Designing a minibinder against the McjB C-terminal domain-containing protein of Mesorhizobium

Target, a microcin J25-processing protein McjB C-terminal domain-containing protein: MSVDQIRQCATSVRSALEQLSPGERSIGLQQFPKGACGDASMLLAAALHDKGLGKFCYVCGLTRKDGSGESHAWLSGEGLIIDITADQFNDGMPPVFVEAESDWHGGWEDIVENSADYREWHGQGLYELARVHYLIKSRI

Starting minibinder: KELFELTRAEFLYEFRYLKNEYLKDGEYDGVSAKDALDYFDSRGGIEFEDDDDVLEFFEEFFEELR

Here is the predicted structure of the unmutated complex.
Amino acid sequence: MSVDQIRQCATSVRSALEQLSPGERSIGLQQFPKGACGDASMLLAAALHDKGLGKFCYVCGLTRKDGSGESHAWLSGEGLIIDITADQFNDGMPPVFVEAESDWHGGWEDIVENSADYREWHGQGLYELARVHYLIKSRI
Amino acid sequence: KELFELTRAEFLYEFRYLKNEYLKDGEYDGVSAKDALDYFDSRGGIEFEDDDDVLEFFEEFFEELR
């Protein structure tokens, strides 16, 4: 597998999420990319897994070193950091970030990690992820 | 029936979902993800039977975070 295939998948997932109508979106996707980091990360991880492009970890930083107090989530795996919602912060980050190293993501603290396969998670919010995943499959 | 625990990531995701879905009036806007995780950690080893148990826990949880 290659980084180019992973980047292409990430680009396709981001595009599919942007094209969803308001009625198609989960609660977390309503103001995409704002507030969408968790949903976007887990949907991307599922897409990458389904395409045979690797198994990724969900990574959430609870606080920023600059003291803003905002949390953010992204993917780590296959020697890469992948983030399709970092541009919500207006820090100059691209809409699709796929790189082996990231100073920007190093600015987050209090890291919480999990398997990114939402199908193994518990919680009522995840039913909407399954619905959205189904909706975007034809576009990615 | 088998019991399960939430991981910290699962807890945080469900916290954000329920905060946005059920508490839209801004009642808990001042509660950070770190505050929520600190509360979760303080309760230790919480086990659930099903998703309704998880929802009931979060209802109590939001009541105690004021």

All structures and effects on binding described here come from computation, and none was measured in an experiment.

1. What happens when the starting binder takes L12Y, Y13I and E21D, all in its first helix? Leu12 touches target Leu62 and Val112, and Glu21 meets target Ile27 near the like-charged Glu128. Tyr13 hydrogen-bonds to target Asp39 amid Met42, Trp121, Gly125, Leu126 and Leu129. The design is predicted to impair binding, and the starting binder remains the current lead. No reliable bound structure emerges, so losing the well-embedded tyrosine is only one possible cause.

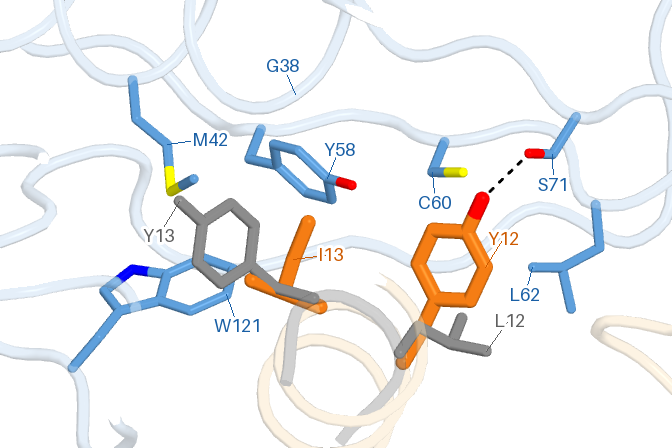
Y13I and L12Y near target Met42, Leu62 and Trp121, with old side chains gray, new ones orange and target residues blue. Throughout, dashed lines are the polar contacts of just the one model drawn; the discussion ignores those that don't recur across predictions.

2. How does L55V fare, given that Leu55, in the binder's third helix, only grazes target Gln124? Predicted affinity is essentially unchanged, and the current lead stays. Valine makes fuller contact with Gln124, but that seems to count for little.

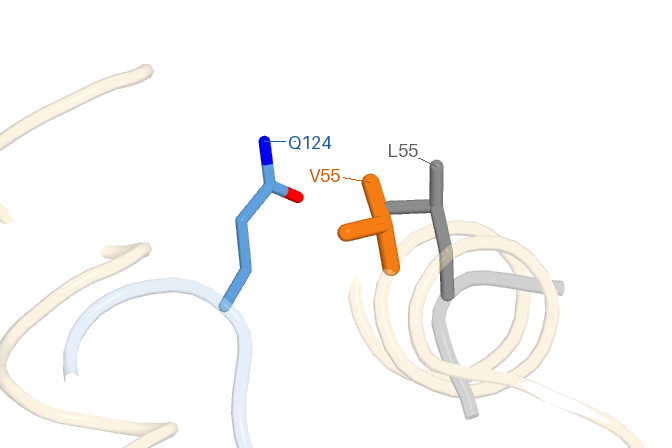
L55V beside target Gln124.

3. What does L12I do to a binder position that touches target Leu62 and Val112? It is predicted to boost binding, and this design becomes the current lead. Ile12 keeps Leu62 but loses Val112, so the contacts do not explain the gain. Isoleucine branches closer to the backbone, a shape that may suit this hydrophobic patch.

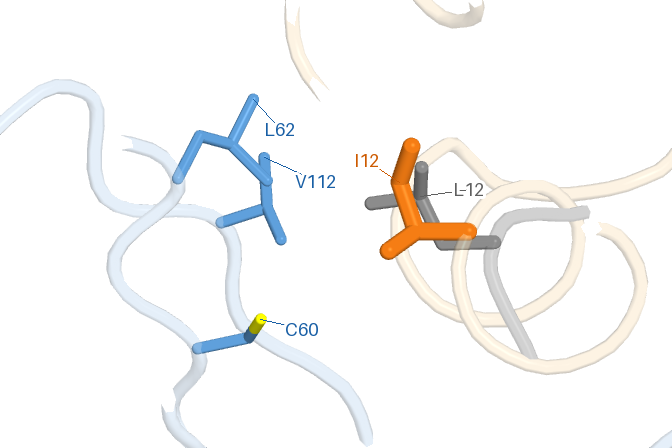
L12I with target Cys60, Leu62 and Val112.

4. Binder Glu10, in the first helix, rests against target Trp121 and hydrogen-bonds to the backbone of His122. What is the effect of E10W? The predicted effect is negative, so Glu10 stays. Trp10 retains both interactions and adds contact with target Met42 and His122, while binder Ala9 reaches target Val112 and Glu113. The bulky ring may fit awkwardly, though the contacts show no clear fault.

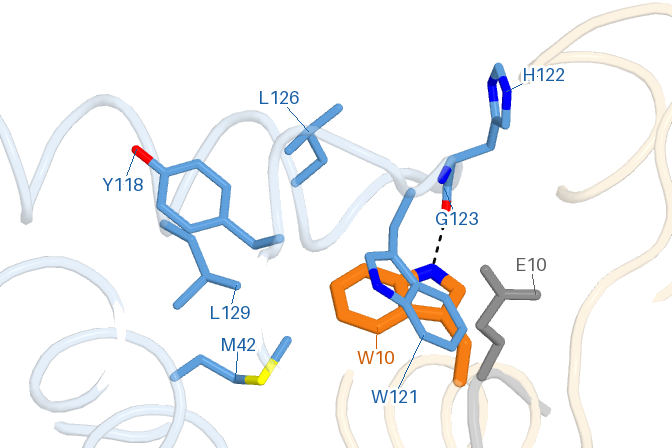
E10W among target Met42, Trp121 and His122.

5. What follows from E14G, which removes a first-helix side chain where the binder touches target Gly123 and hydrogen-bonds to the backbone of Gln124? The substitution is predicted to improve binding and joins the current lead. Gly14 hardly reaches Gln124, but binder Leu6 now meets target His122 and binder Leu18 meets Gln124. Glycine usually destabilizes helices, yet here it may let the binder settle closer to the target loop.

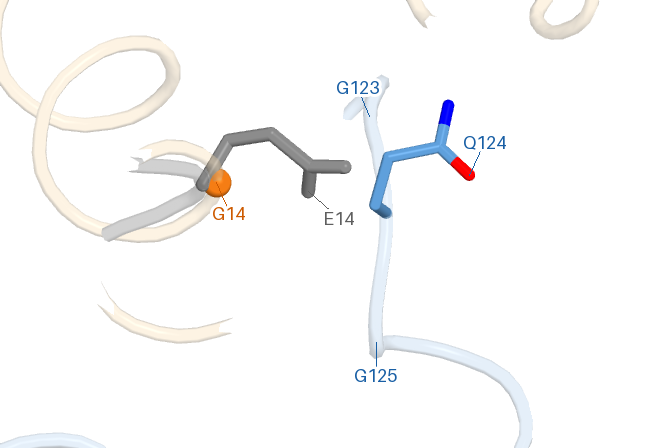
E14G facing target Gly123, Gln124 and Gly125.

6. How do A9D, I12V and L55A act together? In the binder's first helix, Ala9 sits against target Tyr58, Asn114 and Trp121, and Ile12 against Leu62. Binder Leu55 now touches target Gln124. Predicted affinity is much lower, and none of the three is kept. Asp9 adds hydrogen bonds to the backbone of target Glu113 and Asn114, Val12 retains Leu62, and Ala55 almost loses Gln124. Binder Leu37 also leaves Leu62. Burying a charge near Glu113 could cost more than the new bonds repay, but no substitution is isolated.

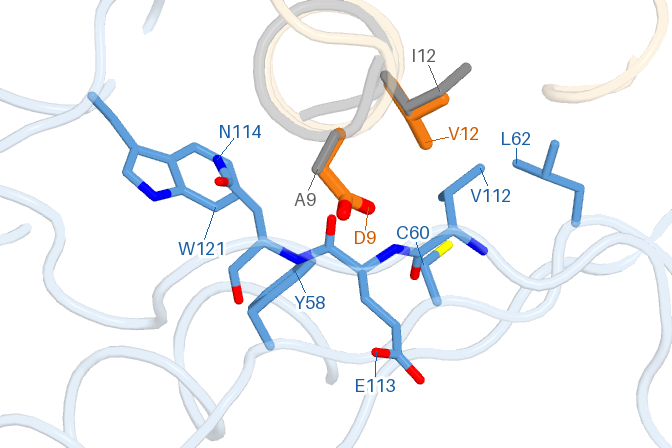
A9D and I12V near target Tyr58, Leu62, Glu113, Asn114 and Trp121.

7. What comes of pairing L6Y with K34V? Leu6, in the binder's opening loop, touches target His122, while Lys34, in its second helix, lies along target Leu62, Thr63 and Asp110. The pair is predicted to diminish binding sharply and is discarded. Tyr6 contacts target Gly123 instead, Val34 keeps only Leu62, and binder Leu37 and Asp51 lose contacts. Valine lacks the reach and charge to complement Asp110, although the tyrosine may share the blame.

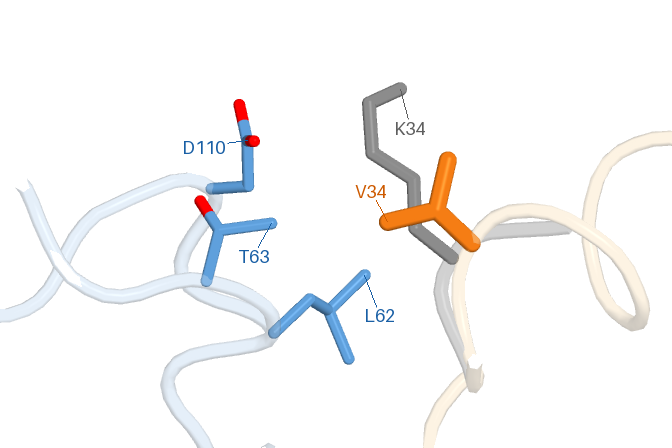
K34V with target Leu62, Thr63 and Asp110.

8. Binder Tyr13 hydrogen-bonds to target Asp39 and nestles among Gly38, Met42, Trp121, Gly125, Leu126 and Leu129. What does Y13Q do on its own? It is predicted to impair binding, so the tyrosine stays. Gln13 touches only Met42 and Trp121, and the bond to Asp39 is gone. A flexible amide probably cannot replace a ring that fills a largely hydrophobic pocket while presenting a hydroxyl to the aspartate.

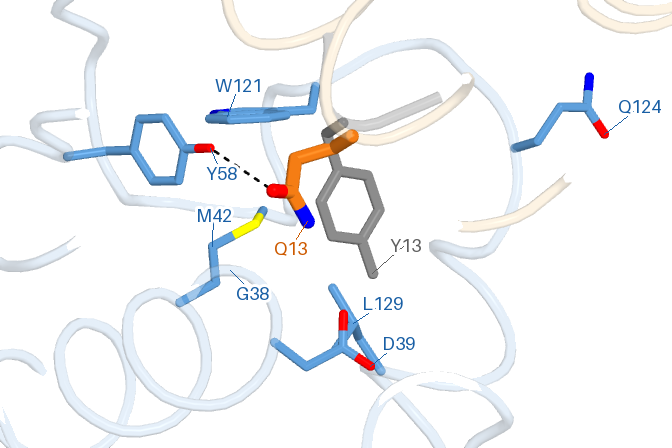
Y13Q with target Asp39, Met42, Trp121 and Leu129.

9. What is the result of S32T, in a binder loop that just brushes target Gly69? Predicted binding is about the same, leaving the current lead in place. Thr32 is equally peripheral, so its extra methyl group presumably has little to engage.

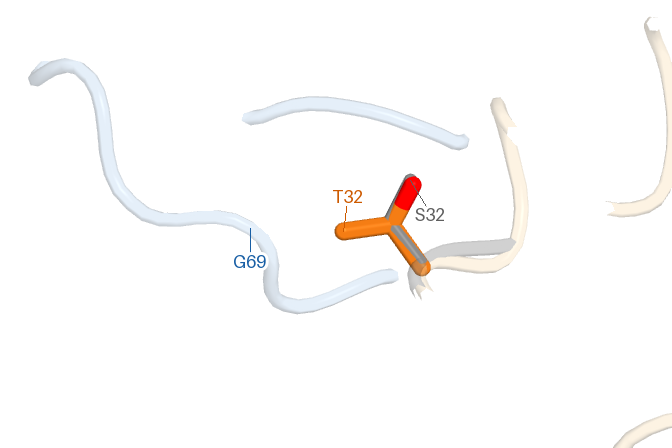
S32T near target Gly69.

10. How does the first helix respond to A9V, Y13F and R16Y? Binder Ala9 touches target Tyr58, Asn114 and Trp121, Tyr13 occupies its pocket at target Asp39, and Arg16 hydrogen-bonds to target Ser71. The predicted effect is negative, and the design is set aside. Val9 adds target Val112 and Glu113, and Tyr16 preserves the Ser71 bond. Phe13, lacking a hydroxyl, cannot bond to Asp39 and also loses target Met42, Gly125 and Leu126. That is a plausible cause, though the other substitutions may contribute.

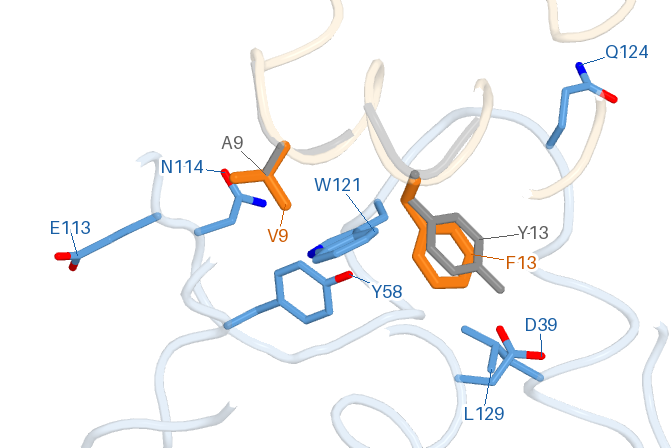
Y13F and A9V near target Asp39, Tyr58, Asn114 and Trp121.

11. Farther along that helix, binder Arg16 bonds to target Ser71 and Asn20 touches target Ile27. What do R16Q and N20K bring? Predicted affinity is higher, and both pass into the current lead. Gln16 maintains the Ser71 bond, while Lys20 keeps Ile27 and adds a hydrogen bond to the backbone of target Gly35. Binder Ala33 gains target Leu62 as Glu21 loses Ile27. Lysine's reach may help, but the credit belongs to the pair.

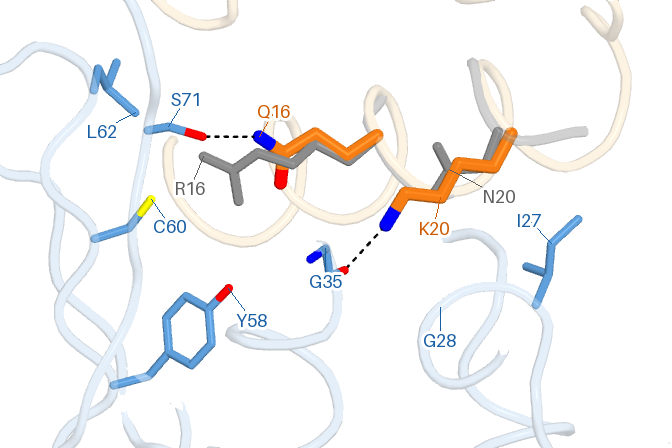
N20K and R16Q with target Ile27, Gly35 and Ser71.

12. What happens with R8W, Y13N and L18N, again all in the first helix? Binder Arg8 touches target Val112, Tyr13 fills the pocket by target Asp39, and Leu18 rests on target Gln124. The predicted effect is strongly negative, and the current lead is unchanged. The modelled binder finds no dependable placement, so new contacts cannot be read. Emptying the tyrosine pocket is a likely contributor, in line with Y13Q.

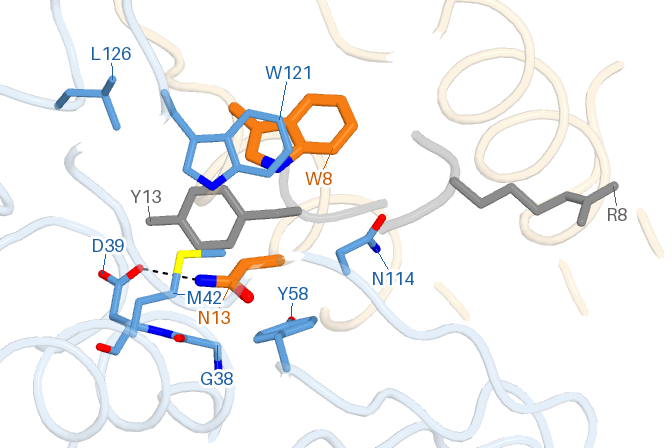
Y13N and R8W near target Asp39, Tyr58, Asn114 and Trp121.

13. What does L18N do alone, where binder Leu18 leans on target Gln124? It is predicted to diminish binding, so leucine is retained. Asn18 forms a hydrogen bond to Gln124, but binder Tyr13 loses target Gly125, Leu126 and Leu129. Leucine's nonpolar contact may help hold the helix where the tyrosine seats well.

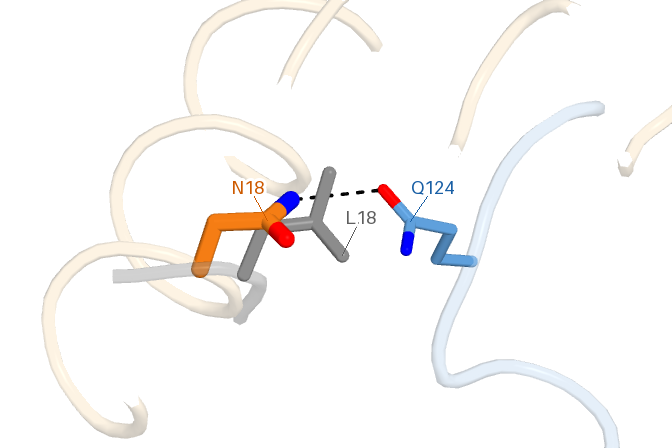
L18N beside target Gln124.

14. How do F4K, A33L and K34R combine? Phe4, in the binder's opening loop, touches target His122. In its second helix, Ala33 touches target Leu62, and Lys34 meets target Leu62, Thr63 and Asp110. Predicted affinity is lower, and all three are dropped. Arg34 forms a salt bridge with Asp110, but Lys4 and Leu33 make only glancing contacts, and binder Gln16 loses its bond to target Ser71. The salt bridge apparently does not offset these losses, whose individual effects are unknown.

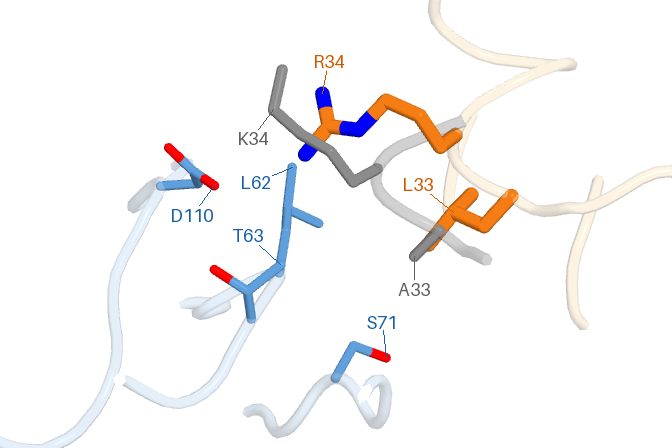
K34R and A33L with target Leu62, Thr63, Ser71 and Asp110.

15. What is the outcome of E21K, L23N and L55E? Binder Glu21 lies near the like-charged target Glu128, Leu23 sits in a loop without lasting target contact, and Leu55 touches target Gln124. The design is predicted to boost binding and becomes the current lead. Lys21 touches target Ile27, Asn23 remains uninvolved, and Glu55 keeps Gln124. Binder Tyr17 gains Glu128 and Val54 gains target Gly123, although some contacts elsewhere lapse, including binder Tyr13 with target Met42. Relief of charge repulsion is a reasonable explanation, but E21K is not tested alone.

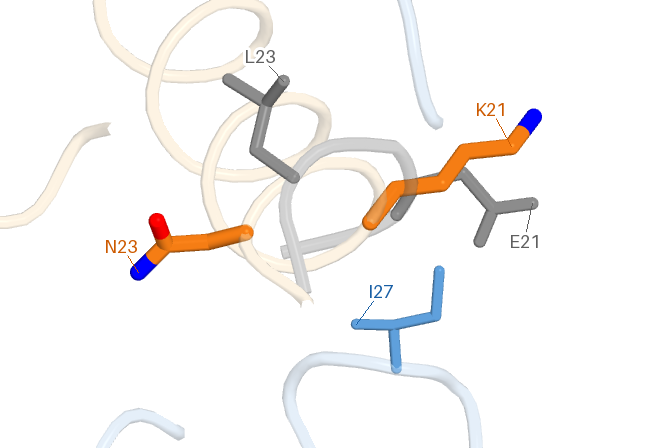
E21K and L23N, with target Ile27.

16. Binder Glu10 touches target Trp121 and bonds to the His122 backbone, while Phe58, in the binder's third helix, touches target Gln124. What do E10D and F58Y change? They are predicted to impair binding severely, and neither is kept. Both new residues preserve those interactions, but binder Thr7 loses its hydrogen bond to target Asn114 and Tyr13 loses target Gly38. The shorter aspartate, a poorer helix former, may shift the first helix, though the contacts hardly explain so large a drop.

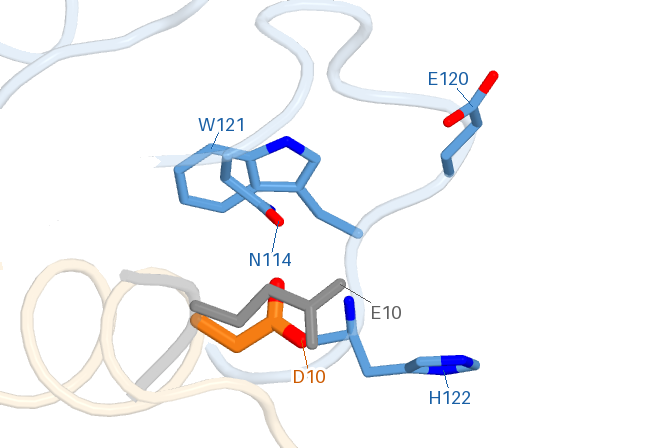
E10D with target Asn114, Glu120, Trp121 and His122.

17. What results from Y13N together with Y17N? Binder Tyr13 sits in the pocket at target Asp39, and Tyr17, a helical turn away, spans target Ile27, Gln124, Gly125 and Glu128. Predicted affinity is far lower, so both tyrosines remain. Asn13 touches only target Trp121, while Asn17 trades its broad contact for hydrogen bonds to Asp39 and Gln124. Small amides probably cannot make up for the surface the rings covered, although the share due to Tyr17 is uncertain.

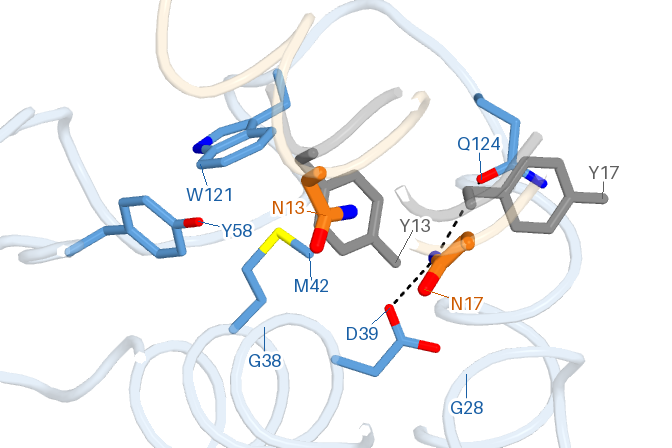
Y13N and Y17N near target Asp39, Trp121 and Gln124.

18. How does L18E fare at the binder leucine that rests on target Gln124? The predicted effect is negative, and Leu18 stays. Glu18 hydrogen-bonds to Gln124, and binder Gly14 and Tyr17 gain hydrogen bonds too, yet binder Tyr13 loses target Gly125 and Leu126. As with L18N, a polar replacement seems to disturb the tyrosine's seating.

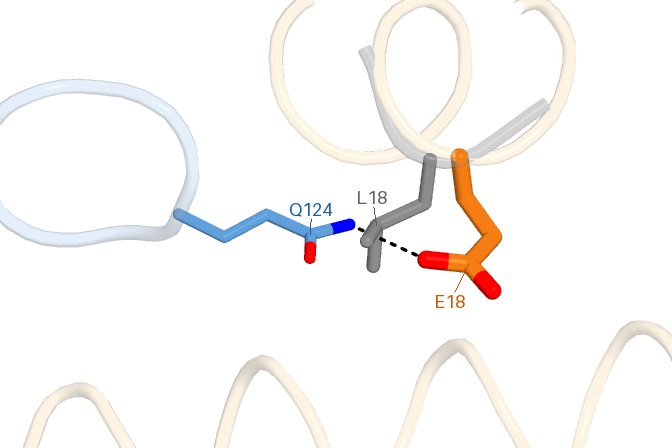
L18E beside target Gln124.

The best design overall is design 15, which carries L12I, E14G, R16Q, N20K, E21K, L23N and L55E. Its modelled interface is confident, and its predicted affinity is far higher than that of the starting binder.

Final minibinder: KELFELTRAEFIYGFQYLKKKYNKDGEYDGVSAKDALDYFDSRGGIEFEDDDDVEEFFEEFFEELR

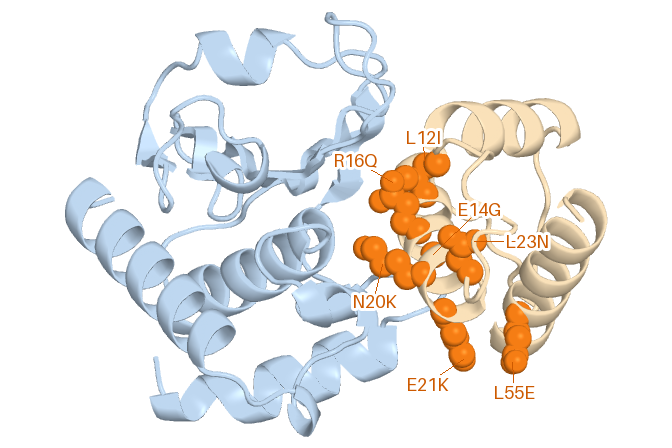
The final complex, with the target pale blue, the binder pale orange and the side chains that differ from the start as orange spheres.

The predictions favor an interface carried by the binder's first helix and centered on Tyr13, with its ring among target Trp121, Leu126 and Leu129 and its hydroxyl bonded to Asp39. Every design that replaces it fares worse, although only Y13Q tests it alone. Around it, the predictions favor isoleucine at binder position 12 against target Leu62, glycine at 14 facing the loop around target Gln124, and leucine at 18 against that glutamine. Glutamate at 10, beside target Trp121 and His122, is preferred to tryptophan.

Evidence from combined substitutions is less direct. It supports small alanine at binder position 9, tyrosine at 17, glutamine at 16 bonding to target Ser71, lysines at 20 and 21 near target Ile27, and lysine at 34 near target Asp110. Binder positions 32 and 55 appear to tolerate conservative changes.

The predictions argue against emptying the Tyr13 pocket, making binder position 18 polar and, more tentatively, placing acidic side chains near target Glu113 or Glu128. On this target, an added hydrogen bond or contact often accompanies weaker predicted binding, so each is best judged by what happens to the rest of the interface.